This lesson follows a nanobody designed against the HPt (histidine-containing phosphotransfer) domain-containing protein from Oligoflexales.

Target sequence: MSVAVRKEQFEDHPILDAAKLQSIKDLADGDDEFFSELTDLFFERAPLLLGEMQSSLSEADAGKFERSSHALKGTSGNLGAMKMMKICEELETMGRNNSLDGAQDLLDELQQIYPLTEKELKDHWL
Starting nanobody: QVQLQESGGGLVQAGGSLRLSCAASGSTDNIFYVGWYRQAPGKQREFVAISMDDFGTAAGSVKGRFTISRDNAKNTVYLQMNSLEPEDTAVYYCNVEVDYKEYWGQGTQVTVSA

Every structure and every change in binding described here is computed, not measured at the bench, and whether any of these designs really binds is unknown.

The first mutant carries F32Q + Y33G + G56S, numbering straight along the chain. In the starting design, the first incumbent, F32 in CDR1 packs against the target's G77. Its neighbor Y33 only grazes the target's N78, and G56 in CDR2 lightly meets D31 and F34. The triple mutant is predicted to diminish binding greatly, so the incumbent stays. The model settles on no reliable pose, so the new contacts can't be read. Losing two aromatic side chains at once may be part of the cost, but the three mutations can't be separated.

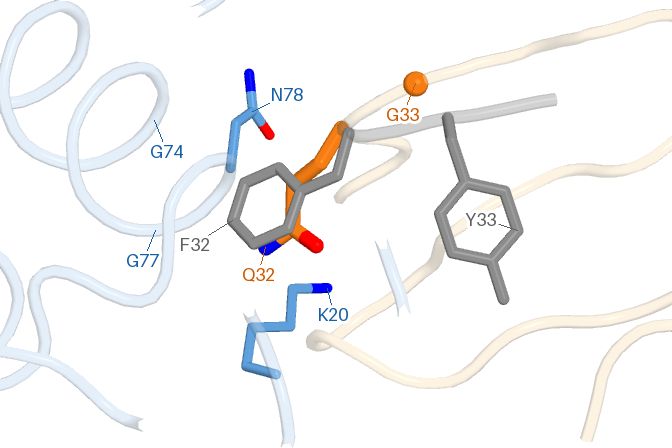
F32Q and Y33G beside the target's K20, G74, G77 and N78, with old side chains in gray, new ones in orange and target residues in blue. Throughout, dashed lines are the polar contacts of just the one model drawn; only those that persist from model to model count as bonds in the text.

The next mutant combines M52F + D53I + Y100Q. In CDR2, M52 packs on the target's I24, F34, L38 and N78, while D53 touches L41 and forms a salt bridge with R45. In CDR3, Y100 lies against K20, M82 and M85. Binding is predicted to stay about level, and the incumbent is kept. F52 holds only F34 and N78, and neither I53 nor Q100 finds a steady partner. The binder shifts, though, bringing Y33 onto the target's L27 and the side chain of Y37 into a hydrogen bond with L27's backbone. These gains probably offset the losses.

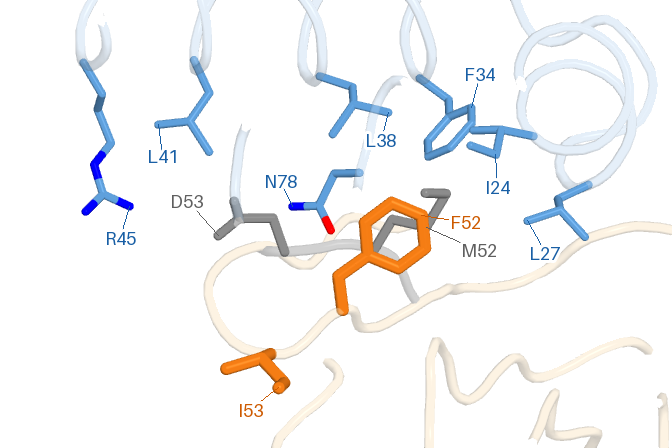
M52F and D53I, with the target's I24, L27, F34, L38, L41, R45 and N78.

Now take F32E + I50P + D99S. F32 still packs on G77, I50 in CDR2 covers the target's L27 and F34, and D99 in CDR3 lightly meets K73. This mutant is predicted to diminish binding by a large margin, leaving the incumbent in place. Again no trustworthy pose emerges. Glutamate puts a charge where a greasy ring was, and proline restricts the backbone; either could plausibly hurt, and nothing here tells them apart.

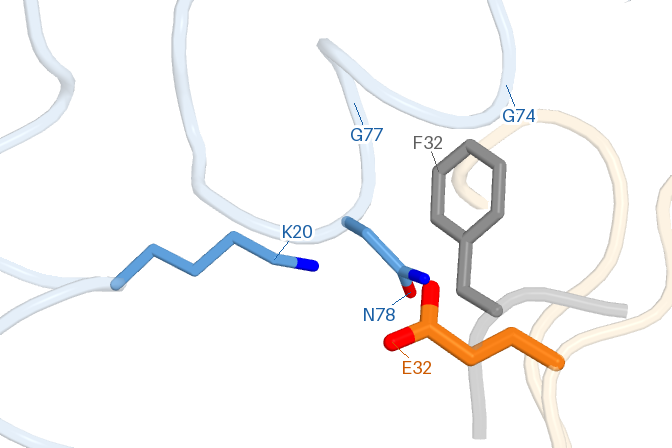
F32E, laid onto the earlier design's pose, near the target's K20, G74, G77 and N78.

F32P + E97R comes next. F32 has its contact with G77, and E97 in CDR3 makes a salt bridge with the target's K20. The pair is predicted to diminish binding, and the incumbent holds. The binder adopts a different pose, in which P32 just brushes N78 and R97 packs on L27 and F34 while pairing with D31. The new salt bridge apparently doesn't repay what is lost, perhaps because arginine can't pair with the positively charged K20.

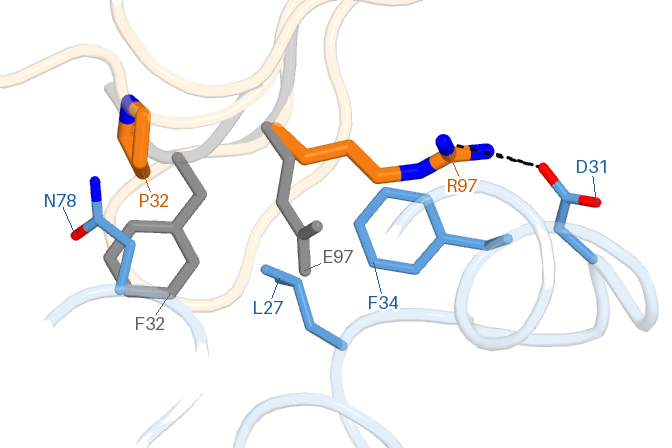
F32P and E97R, with the old binder laid onto the new pose, near the target's L27, D31, F34 and N78.

Consider F55Y + G56R, both in CDR2. F55 packs on the target's F34, E37, L38 and L41, and G56 has its light contacts with D31 and F34. The mutant is predicted to leave binding much as it was, so it is not adopted. Y55 keeps F34 and E37 but drops both leucines, and R56 makes no lasting contact. As the pose shifts, F32 moves from G77 to L38 and Y33 reaches L27, while M52 leaves I24. Tyrosine's polar hydroxyl may suit the leucines less well than plain phenylalanine.

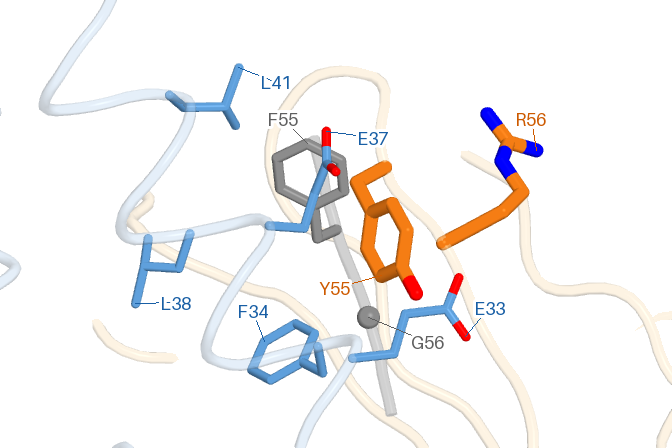
F55Y and G56R, with the target's E33, F34, E37, L38 and L41.

Y33R + T57H changes one residue in CDR1 and one in CDR2. Y33 merely grazes N78; T57 packs on the target's A28 and F34 and hydrogen-bonds to D31. Predicted binding hardly moves, and the incumbent remains. R33 packs on L27, while H57 hydrogen-bonds to both D31 and E37 and lies against E33 and F34. However, D53 loses L41 and its salt bridge with R45, which likely cancels the gain.

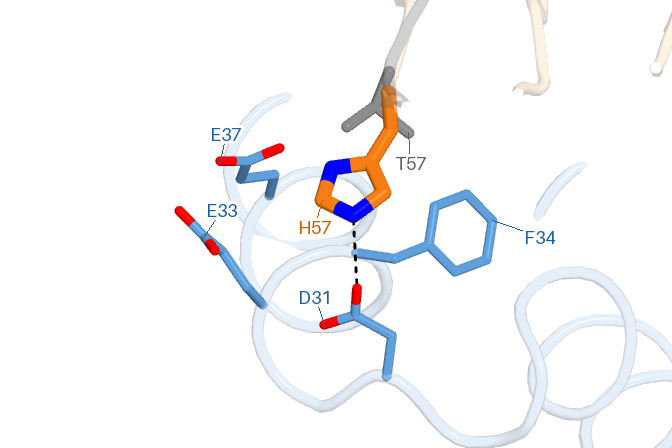
T57H, with the old binder laid onto the new pose, beside the target's D31, E33, F34 and E37.

The mutations D54E + F55L + T57R all fall in CDR2. D54 only brushes the target's R45, F55 covers F34, E37, L38 and L41, and T57 touches A28 and F34 with a hydrogen bond to D31. Together they are predicted to boost binding, and this mutant becomes the incumbent. E54 now forms a salt bridge with R45, L55 keeps all four of the old contacts, and R57 pairs with both D31 and E37 while still packing on A28 and F34. Added charge pairing is the likely reason, though credit can't be divided among the three.

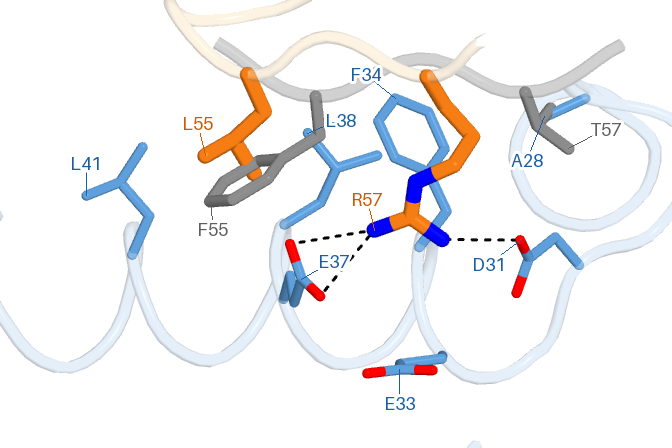
F55L and T57R, with the target's A28, D31, E33, F34, E37, L38 and L41.

On this new background, try F32G + R57L. F32 now sits lightly near the target's K20, G77 and N78, and R57 has the contacts just described. The mutant is predicted to diminish binding, so it is dropped. G32 keeps only a faint touch on N78. L57 spreads over F34, E37, L38 and L41, and the binder's K63 picks up a salt bridge with E37 as the pose shifts. Even so, leucine has no charge to offer D31 and E37, which probably matters.

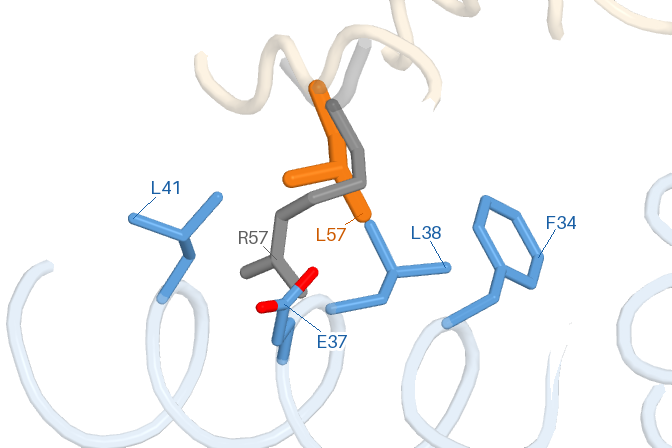
R57L, with the old binder laid onto the new pose, near the target's F34, E37, L38 and L41.

N30D + F32D + I50T follows. In CDR1, N30 lightly meets the target's H70 and K73, and F32 has its loose contacts; in CDR2, I50 packs on L27 and F34. Binding is predicted to fall, and the incumbent stands. D30 hydrogen-bonds to H70 and D32 packs on G74, but T50 keeps only F34, and E54 loses its salt bridge with R45. Threonine, smaller and more polar than isoleucine, may cover this greasy patch less well.

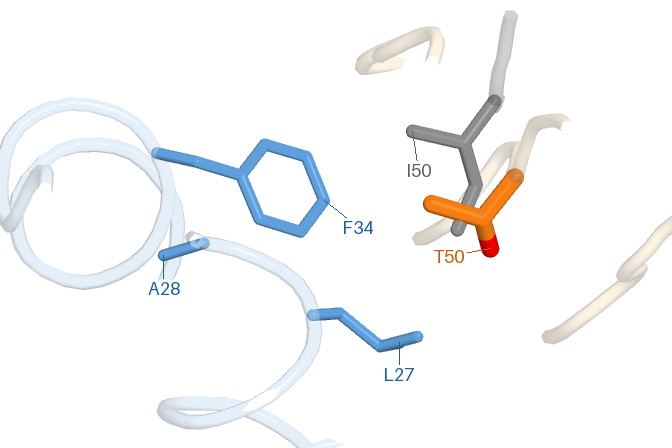
I50T, with the target's L27, A28 and F34.

V34M + M52A pairs a CDR1 residue that makes no steady target contact with M52, which packs on the target's I24, L38 and N78. The double mutant is predicted to boost binding by a large margin and takes over as the incumbent. M34 still doesn't reach the target, and A52 touches only F34. Meanwhile F32 now packs on I24 and L38, and N30 hydrogen-bonds to N78. The smaller alanine may make room for F32, but the share owed to V34M is unknown.

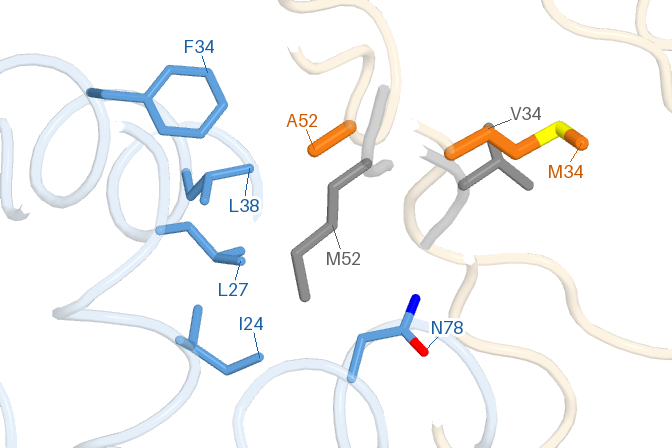
V34M and M52A, with the target's I24, L27, F34, L38 and N78.

Next is F32Y + R57W + Y100N. F32 packs on I24, L38 and N78; R57 packs on A28 and F34 and pairs with D31 and E37. Y100 uses its side chain to hydrogen-bond to the backbone of K73 and also covers G77 and M85. A steep drop in binding is predicted, and the incumbent is retained. Y32 moves to K20, W57 packs on A28, D31, E33 and F34, and N100 makes only faint contacts. Tryptophan is large but uncharged, so both of R57's salt bridges disappear, a likely part of the loss.

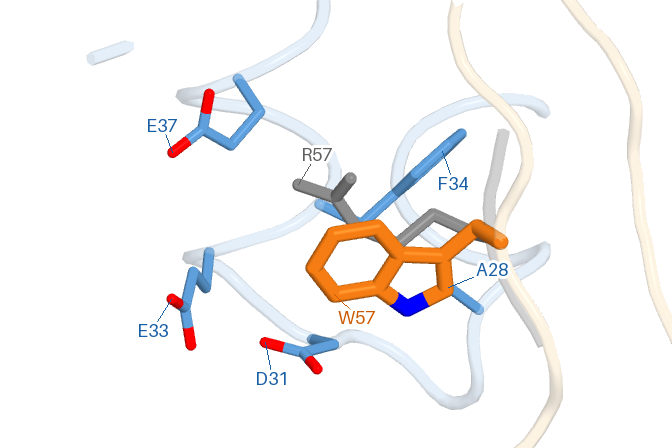
R57W, with the old binder laid onto the new pose, near the target's A28, D31, E33, F34 and E37.

D53Q + G56S + D99G touches two CDR2 positions and one in CDR3. D53 packs on the target's L41 and pairs with R45, G56 brushes F34, and D99 has no steady contact. The mutant is predicted to boost binding and is carried forward as the incumbent. Q53 keeps L41 but gives up R45, S56 still only brushes F34, and G99 stays clear of the target. The binder's D29 gains a hydrogen bond to H70. Since E54 still pairs with R45, losing D53's charge may cost little; the contacts don't fully explain the gain.

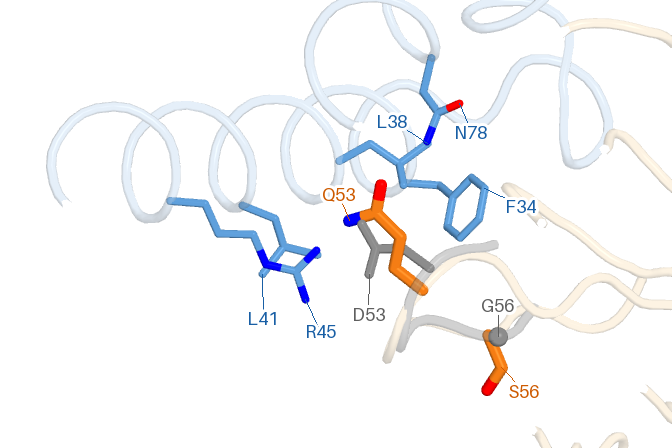
D53Q and G56S, with the target's F34, L38, L41, R45 and N78.

With N30D + S56T + Y100L, the starting contacts are N30 packing on G74 and hydrogen-bonding to N78, S56 brushing F34, and Y100 bonding to K73's backbone while covering G77 and M85. Predicted binding is about the same, so the incumbent stays. D30 swaps its partners for H70, T56 behaves like serine, and L100 loses the hydrogen bond but keeps G77 and M85. A greasy leucine probably suits M85 well enough.

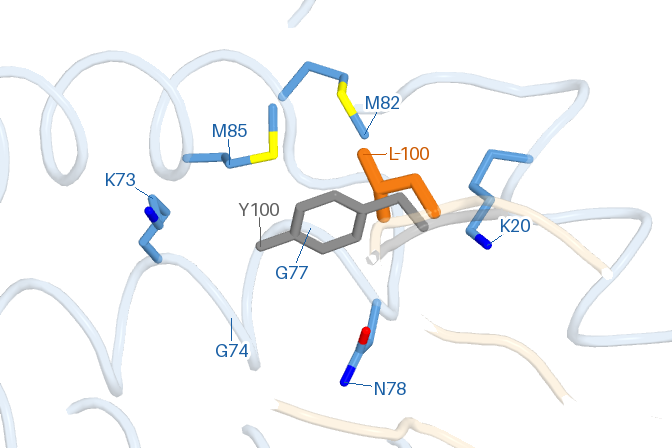
Y100L, with the target's K20, K73, G74, G77, N78, M82 and M85.

Y33M + S56V alters Y33, which packs on the target's L27, and S56, which lightly touches F34. This mutant is predicted to diminish binding severely, and the incumbent is kept. Yet M33 still packs on L27 and V56 still brushes F34. N30 loses its hydrogen bond to N78, but the previous mutant lost that too at little cost. The contacts leave this large drop unexplained.

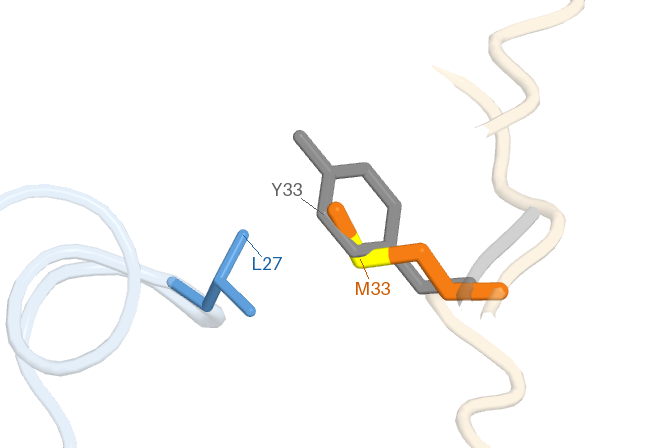
Y33M beside the target's L27.

S56A + R57S + E97S removes side-chain reach at three places. S56 brushes F34, R57 pairs with D31 and E37 while packing on A28 and F34, and E97 pairs with K20. Binding is predicted to weaken, so the incumbent survives. A56 changes little, S57 retains only F34, and S97 barely meets K20. The lost charge pairs are a likely cause, although their separate shares are unknown.

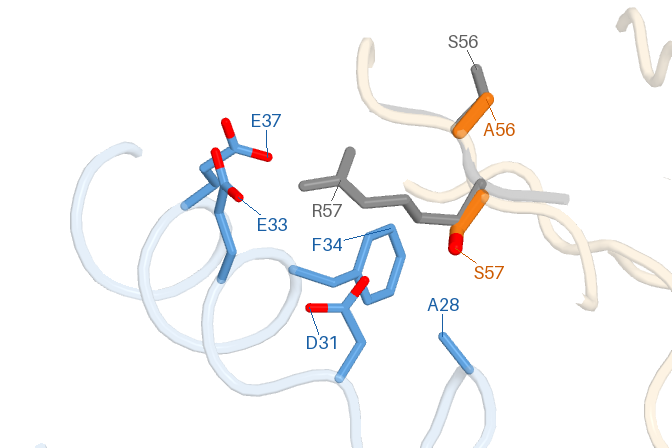
S56A and R57S, with the target's A28, D31, E33, F34 and E37.

F32Q + E97R revisits two positions. F32 packs on I24, L38 and N78, and E97 holds its salt bridge with K20. The mutant is predicted to diminish binding, and the incumbent is unchanged. Q32 makes only light contacts with I24, G77 and N78, while R97 hydrogen-bonds to S23. Y100 gains bonds to the backbones of G77 and G80, but D29 and N30 lose theirs to H70 and N78. Glutamine is more polar than phenylalanine, so it probably suits the greasy I24 and L38 less.

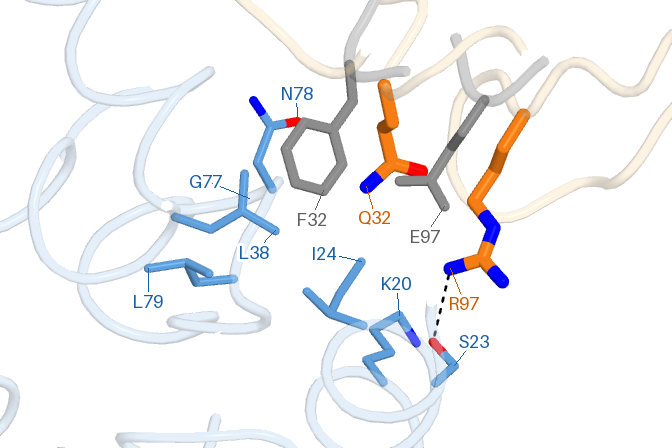
F32Q and E97R, with the target's K20, S23, I24, L38, G77, N78 and L79.

The best design overall is the D53Q + G56S + D99G mutant, which also carries V34M, M52A, D54E, F55L and T57R. It is predicted to bind far better than the start.

Final nanobody: QVQLQESGGGLVQAGGSLRLSCAASGSTDNIFYMGWYRQAPGKQREFVAISAQELSRAAGSVKGRFTISRDNAKNTVYLQMNSLEPEDTAVYYCNVEVGYKEYWGQGTQVTVSA

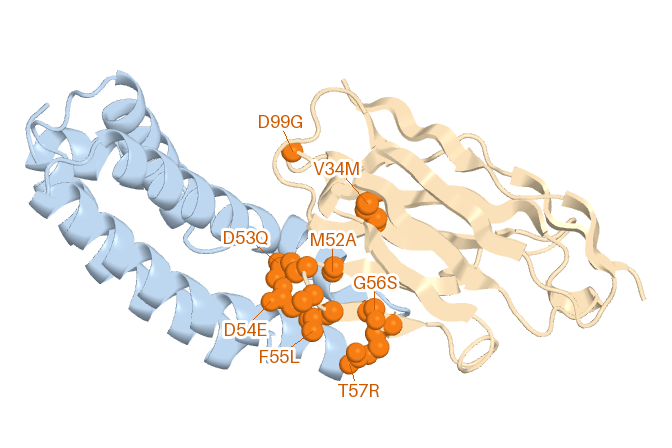
The whole final complex, with the target in pale blue, the binder in pale orange and the side chains that differ from the start as orange spheres.

What does this target want from a binder? The predictions favor a greasy center framed by matched charges. At binder position 57, arginine suits the acidic D31 and E37; leucine, tryptophan and serine all appear in weaker mutants. Glutamate at 54 answers R45, and glutamate at 97 answers K20, where arginine and serine both accompany losses. Between them, leucine at 55 and isoleucine at 50 cover F34 and its greasy neighbors, and proline or threonine at 50 is best avoided.

Phenylalanine at 32 looks valuable against I24 and L38, ideally with a small residue at 52. Every replacement tried at 32 came with a predicted loss, but always alongside other mutations, so the case is strong rather than proven. Position 100 seems more forgiving: glutamine and leucine appear in mutants that hold level, asparagine in one that falls far. Position 33 is unclear, since arginine came at little cost but glycine and methionine sat in mutants that dropped sharply. The mutations at 34, 56 and 99 rode along with gains that their own contacts don't explain, so they are worth testing alone.